Engineer: The target is a DUF1902 domain-containing protein from Gammaproteobacteria, and the binder is a nanobody.

Target: MKKTFNLDHPKIKVPRVVDSVKHEIRKFLKKERKKPLPSDTKYWGFDCRCGQSEEAAAVVELPLLMETIDDLVANNVMTIYVEITAKAVKVEDSPR

Starting binder: EVQLVESGGGLVQAGGSLRLSCVASGIDIANDRLAWYRQPPGNERDWVATIYRSSTKYADSVKGRFTVSRDNAKNTLYLQMNSLEPEDTATYYCWDDQNVIWGQGTLVTVSS

Here is the predicted structure of the unmutated complex.
Amino acid sequence: MKKTFNLDHPKIKVPRVVDSVKHEIRKFLKKERKKPLPSDTKYWGFDCRCGQSEEAAAVVELPLLMETIDDLVANNVMTIYVEITAKAVKVEDSPR
Amino acid sequence: EVQLVESGGGLVQAGGSLRLSCVASGIDIANDRLAWYRQPPGNERDWVATIYRSSTKYADSVKGRFTVSRDNAKNTLYLQMNSLEPEDTATYYCWDDQNVIWGQGTLVTVSS
């Protein structure tokens, strides 16, 4: 996923739009995790970047992604870029 | 809606034991990759342990002392903590990787 979300919706309040963004991210991750694992792979892991734009996005750990979105919203950022790339995690290098 | 709720934290003497629980509601965690993290006072959240199916992994600082497990019938993740040290003092969080959610945390204080 490489997607820019606009939180400034004419009919929907920002907290609801944020909930929708988080739901879309969770659905994407669930779909990716169901894909067949390559050989020597324990599970699908994910590399994440998040920020106010693609250029400004920073690397973020998946467990912190939703909190990072909330922090951007708390700082009045109304456009949020999210990048999520699936990676094959090998048996001996199981991440956290 | 969907939530994880930790419990079992408290004050314990060094060398003591605690068992933390994380109960899930609104989701079934049976096939999820689940983890425990901890946040020591004034520090960032650190990885502690992960469980996925029959596989478990531990941070070096807790290996041999902590055991992660789950009871799918109770929709619950556990962390058994033995031989506790003052350095284990932290707020402990459960994490569900599939649903991308944290629990609210349970405080563990280990006194010398």

Where do they meet?

Analyst: The site spans the target's helices (R26, R33, L62, P63, M66), strand residues K42 and Y43, and the tail from S94 to R96. Numbering is sequential along each chain, without an antibody scheme. All structures and outcomes here are computed, not measured. Each round edits the reference, the best design so far.

Engineer: The first round is R33→W + W95→V + Q98→W. The binder's R33, in CDR1, hydrogen-bonds to target Y43 and P95. In CDR3, W95 rests on target L62 and P63, and Q98 on target R33. Is this likely to strengthen binding?

Analyst: No, it probably weakens it greatly. No reliable pose emerges, and the three edits can't be judged separately.

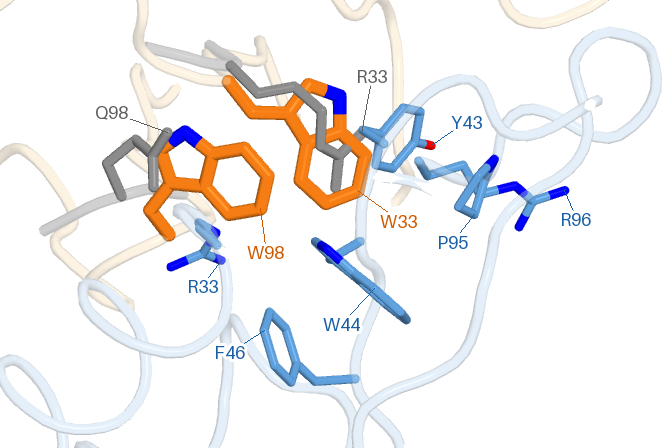
R33→W + Q98→W overlaid on the earlier pose near target R33, Y43 and P95, with old side chains gray, new ones orange and target residues blue. These views use one predicted model apiece and draw its polar contacts as dashes; the text goes by what most predictions agree on, which may be fewer bonds.

Engineer: In CDR2, T50 grazes target R96 and K57 lies against target S94, while CDR3's N99 backbone bonds to target R26. Would T50→A + K57→R + N99→L be a gain or a loss?

Analyst: A large predicted loss. The binder has no dependable placement, so contacts can't explain why.

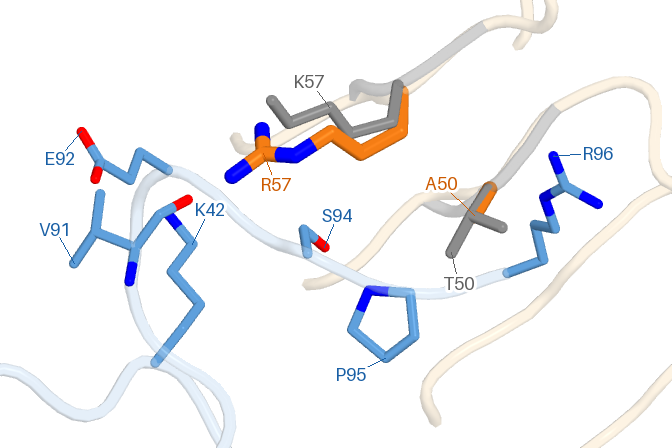
K57→R + T50→A overlaid on the earlier pose near target S94 and R96.

Engineer: D28 in CDR1 has no steady contact, and N99 has that backbone bond. With D28→N + N99→D, would the complex be more or less stable?

Analyst: Much less stable, by prediction. The pose is uncertain, and so is the cause.

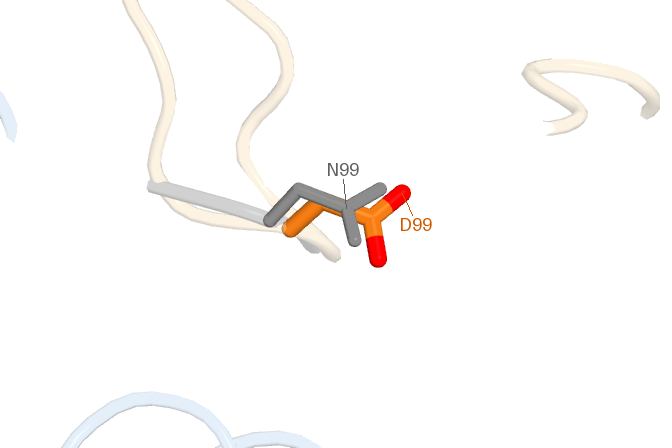
N99→D overlaid on the earlier pose, with no target residue close enough to draw.

Engineer: Is W95→Y + N99→D likely to strengthen binding? W95 touches target L62 and P63, and N99 bonds to target R26.

Analyst: Yes, likely by a lot, and this becomes the reference. Y95 keeps P63, and D99 keeps the backbone bond. Binder R45 gains a salt bridge to target E67, and T50 and Y52 settle against target R96 and K42, though binder R33 loses its bond to target P95. The smaller ring may let the whole binder seat better, but that edit isn't tested alone.

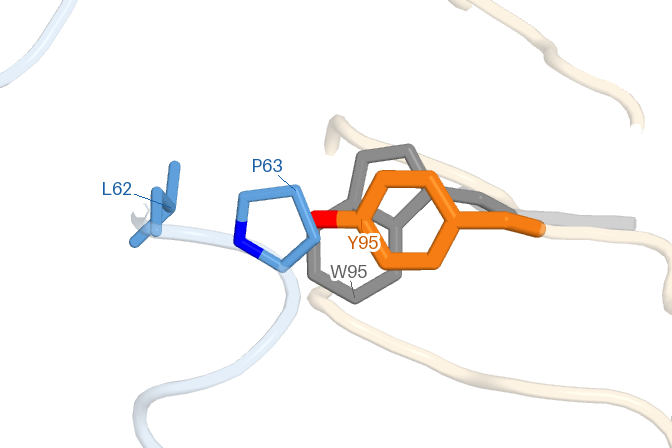
W95→Y beside target L62 and P63.

Engineer: In CDR2, R53 only brushes target K42, and S54 has no lasting contact. Would R53→G + S54→G be a gain or a loss?

Analyst: A predicted gain, and the new reference. Neither glycine holds the target, but binder Q98 adds a hydrogen bond to target R33. Glycine may ease the turn, or removing arginine may reduce repulsion near K42.

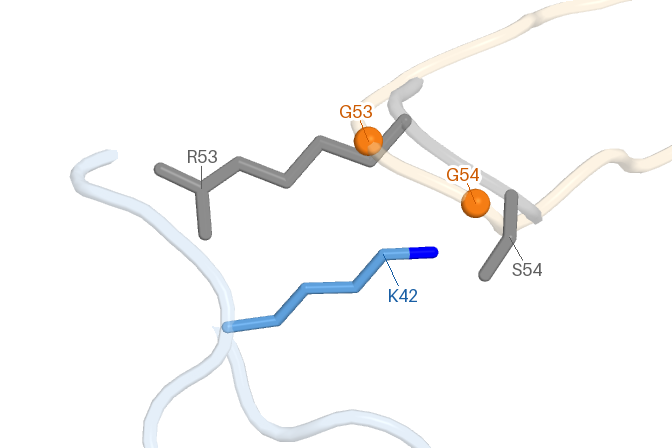
R53→G + S54→G near target K42.

Engineer: Binder K57 now bonds to the target's S94 backbone and leans on its R96, while Y95 sits on target P63. With K57→Q + Y95→L, is the complex more or less stable?

Analyst: Far less stable, as modelled. Q57 bonds to the tail's backbone and L95 still meets P63, but binder Y52 and S55 lose target K42. That loosened hold on the strand may be the cost.

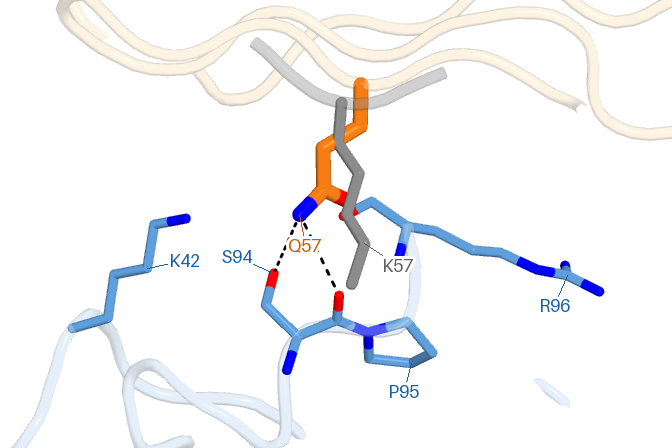
K57→Q beside target K42, S94 and R96.

Engineer: Binder R33 bonds to target Y43 and R96. V100 in CDR3 nestles against target L62, P63 and M66, its backbone bonding to target R26. Is R33→D + V100→D likely to strengthen binding?

Analyst: No, it probably weakens it sharply, leaving no credible pose. Burying a carboxylate in a hydrophobic patch is one plausible cause, and reversing the arginine's charge is another.

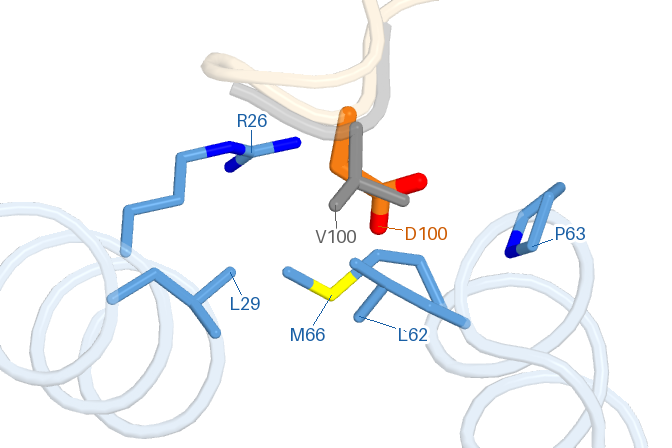
V100→D overlaid on the earlier pose near target L62, P63 and M66.

Engineer: T50 rests against target R96, and S55 in CDR2 hydrogen-bonds to target K42. Would T50→I + S55→D be a gain or a loss?

Analyst: A predicted loss. D55 forms a salt bridge with K42, but I50 hardly reaches R96, and binder K57 loses its hold on the tail. The bulkier isoleucine may displace that segment.

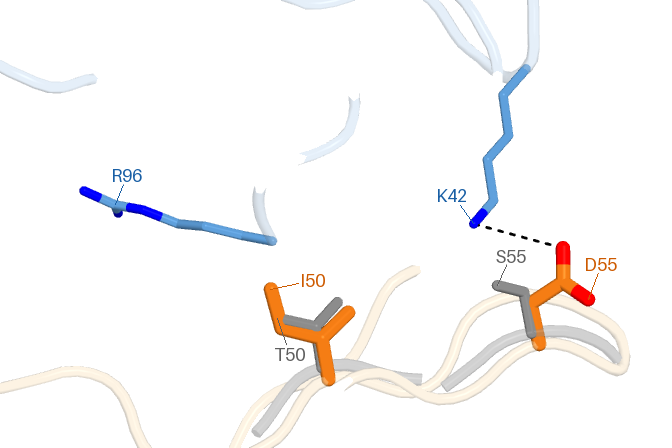
S55→D + T50→I beside target K42 and R96.

Engineer: S55, Q98 and D99 hydrogen-bond to target K42, R33 and R26, respectively. Would S55→T + Q98→R + D99→M leave the complex more or less stable?

Analyst: Less stable, by prediction. T55 only skims K42, R98 and M99 keep just backbone bonds, and binder V100 loses its bond to R26. An arginine facing the target's R33 may also be repelled.

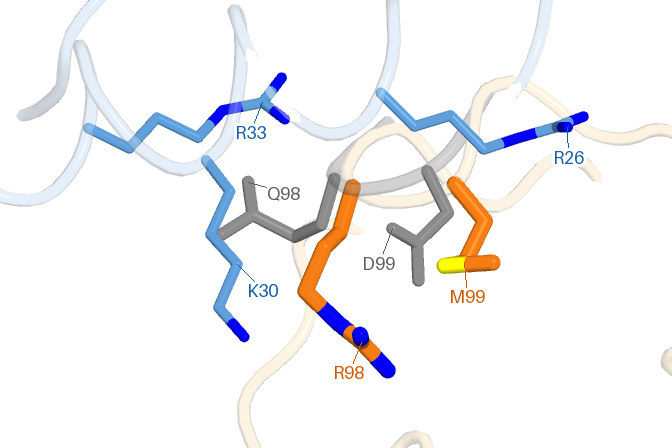
Q98→R + D99→M near target R26, K30 and R33.

Engineer: Is S55→R + Y95→G likely to strengthen binding? It replaces the serine bonded to target K42 and the ring on target P63.

Analyst: No, it probably weakens it severely. No trustworthy pose remains. Arginine would face a like charge, and glycine leaves nothing to cover the proline, so either could contribute.

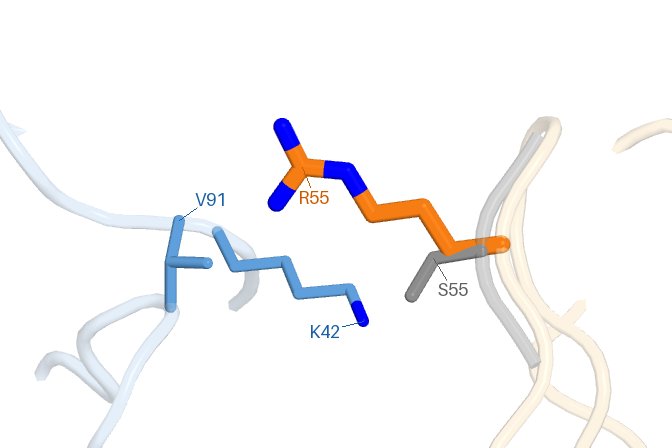
S55→R overlaid on the earlier pose near target K42 and V91.

Engineer: Y52 in CDR2 lies against target K42 and Y43, and V100 covers the hydrophobic patch. Would Y52→H + V100→G be a gain or a loss?

Analyst: A large predicted loss, with no settled placement. Shrinking both side chains probably removes useful packing in two parts of the site.

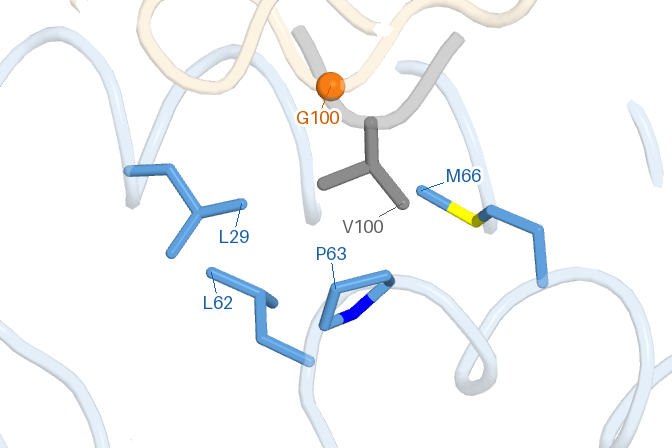
V100→G near target L29, L62, P63 and M66.

Engineer: Y95 touches target P63, and Q98 hydrogen-bonds to target R33. With Y95→W + Q98→E, would the complex be more or less stable?

Analyst: Much less stable, as computed. W95 still meets P63, while E98 touches the arginine without bonding. Binder V100 trades target L62 and P63 for L29, and S55 loses its bond to target K42, though Y52 gains one. The larger ring may push the valine out of place.

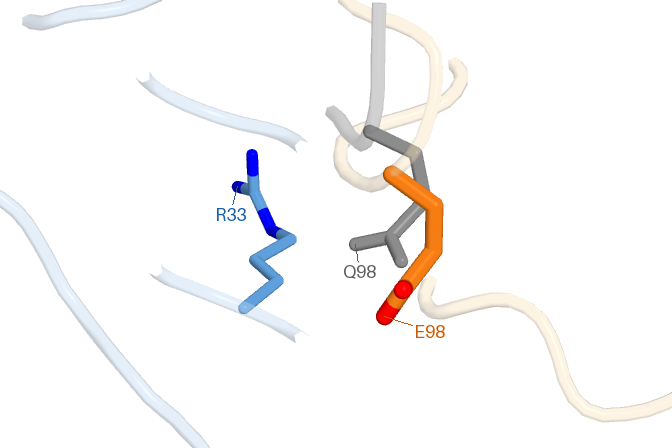
Q98→E beside target R33.

Engineer: Is S55→D + Q98→N + D99→N likely to strengthen binding? These positions bond to target K42, R33 and R26, respectively.

Analyst: Yes, likely, and it becomes the reference. D55 makes a salt bridge with K42, although binder Y52 loses that lysine. Both asparagines keep their backbone bonds. Charge pairing plausibly helps, which would point to isoleucine as the trouble in T50→I + S55→D, but no edit is isolated.

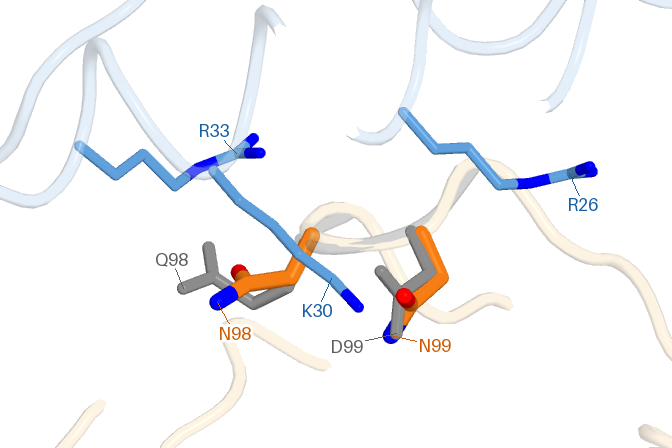
Q98→N + D99→N near target R26, K30 and R33.

Engineer: Y52 rests on target Y43, and D55 pairs with target K42. Would Y52→R + D55→G be a gain or a loss?

Analyst: A heavy predicted loss. R52 merely brushes those residues, and G55 has no steady contact. Giving up both aromatic packing and the salt bridge probably explains it.

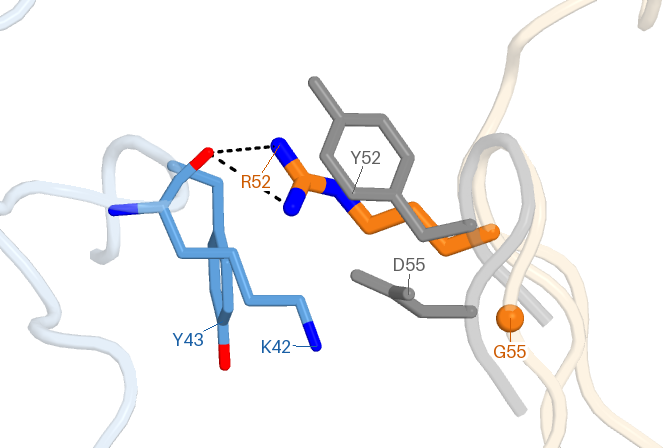
Y52→R + D55→G beside target K42 and Y43.

Engineer: Binder R33 holds target Y43 and the R96 backbone, and Y95 covers target P63. With R33→K + Y95→R, is the complex more or less stable?

Analyst: Far less stable, by prediction, and without a reliable pose. Lysine may not reproduce arginine's spread of hydrogen bonds, and a flexible, charged R95 may suit the proline poorly.

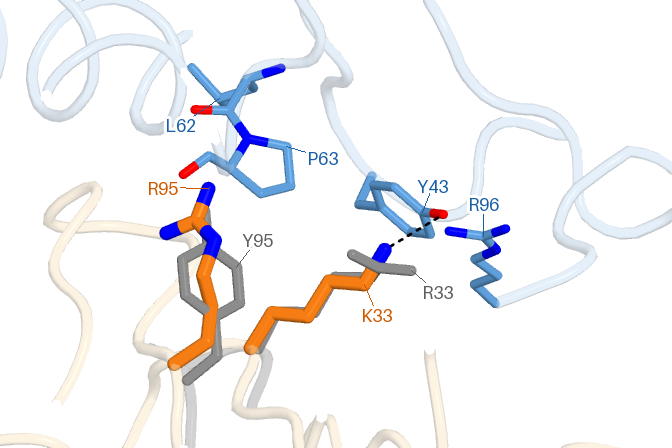
R33→K + Y95→R near target Y43, L62, P63 and R96.

Engineer: Is Y95→F + V100→A likely to strengthen binding? Both residues touch target P63, and V100 also reaches target L62 and M66.

Analyst: No, it probably weakens it greatly. F95 keeps P63 and binder Y52 regains target K42, but A100 reaches only L62. Alanine seems too small, though the missing tyrosine hydroxyl may matter too.

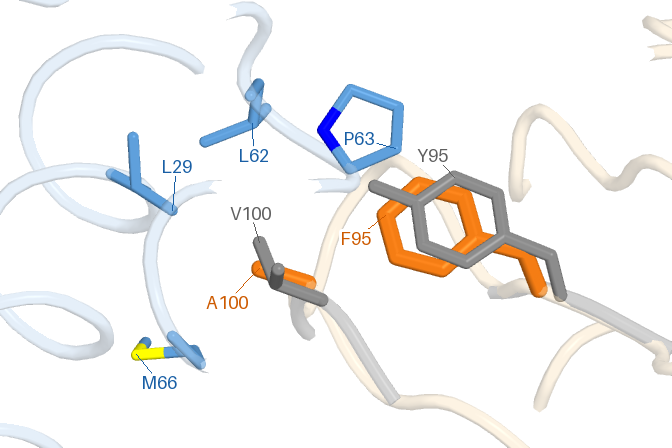
V100→A + Y95→F beside target L62, P63 and M66.

Engineer: Would D55→Q + V100→M be a gain or a loss? D55 pairs with target K42, and V100 fills that same patch.

Analyst: A large predicted loss. Q55 replaces the salt bridge with a hydrogen bond. M100 adds target R26 and L29 but leaves P63. Its longer reach may not make up for the lost charge pair and compact fit.

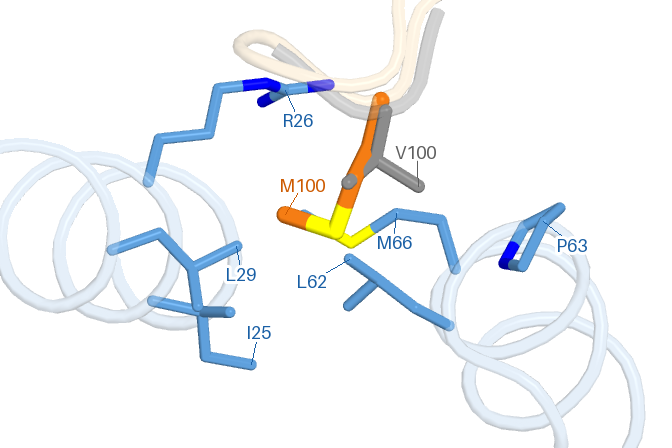
V100→M among target R26, L29, L62, P63 and M66.

Engineer: T50 lies against target R96, and Y95 against target P63. Would T50→L + Y95→Q make the complex more or less stable?

Analyst: Much less stable, as modelled. L50 keeps R96, but Q95 scarcely meets P63, and binder R33 and K57 lose their bonds to the tail's backbone. Leucine may crowd the tail, while glutamine offers the proline little nonpolar surface.

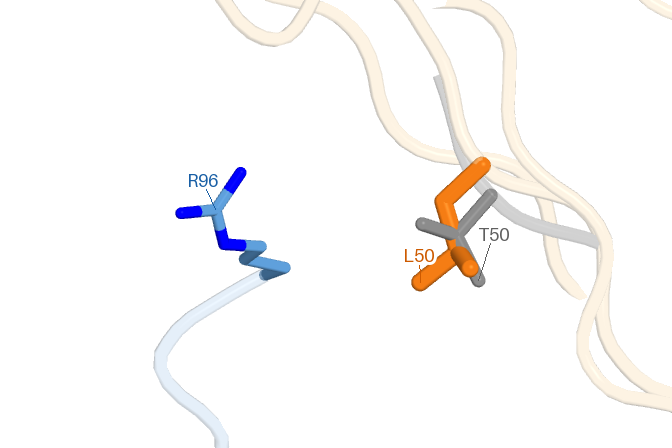
T50→L beside target R96.

Engineer: Y52 touches target Y43, while N98 lies against target R33 and bonds to it through the backbone. Is Y52→Q + N98→E likely to strengthen binding?

Analyst: No, it probably weakens it. Q52 still meets Y43, and E98 adds a salt bridge to target R33, so the contacts don't explain the drop. Perhaps an aromatic ring suits Y43 better.

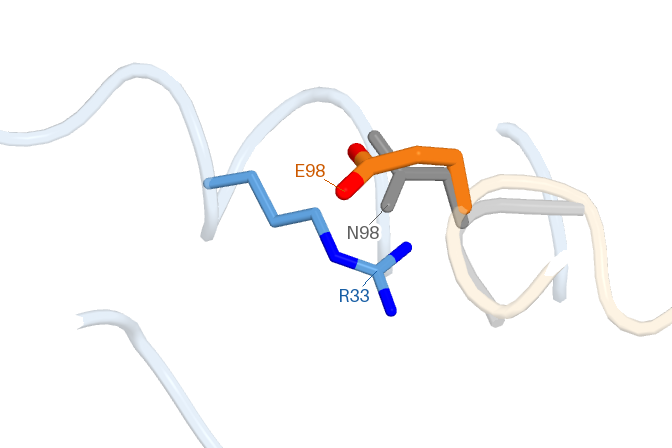
N98→E beside target R33.

Engineer: Which design comes out best overall?

Analyst: The one carrying R53→G + S54→G + S55→D + W95→Y + Q98→N, with position 99 back to asparagine. It is predicted to be far better than the start, with a confidently modelled interface.

Final binder: EVQLVESGGGLVQAGGSLRLSCVASGIDIANDRLAWYRQPPGNERDWVATIYGGDTKYADSVKGRFTVSRDNAKNTLYLQMNSLEPEDTATYYCYDDNNVIWGQGTLVTVSS

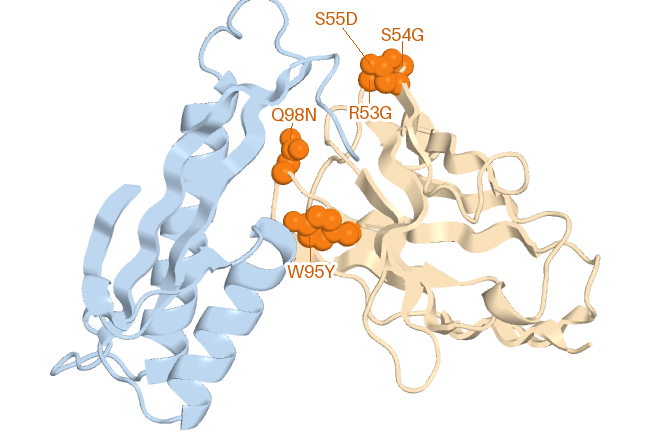
The final complex, with the target pale blue, the binder pale orange and side chains that differ from the start as orange spheres.

Engineer: What does this target want from a binder?

Analyst: The predictions favor snug nonpolar packing beside polar partners for the target's basic residues, though paired and triple edits leave each preference an inference. On the helices, compact V100 covers target L62, P63 and M66, while the binder's Y95 and W102 rings meet P63. Binder D97 pairs with target R33. Positions 98 and 99 bond through their backbones, and neutral asparagines serve there.

At the strand, the predictions favor binder R33 and aromatic Y52 against target Y43, with acidic D55 facing target K42 and glycines just before it. Binder W47, small T50 and K57 hold the tail.

They disfavor designs that enlarge position 50, put positive charge at 55 or 98, replace binder R33, Y52 or Y95, or make position 100 smaller, longer or charged. A new salt bridge is no guarantee of a predicted gain when the rest of the interface changes with it.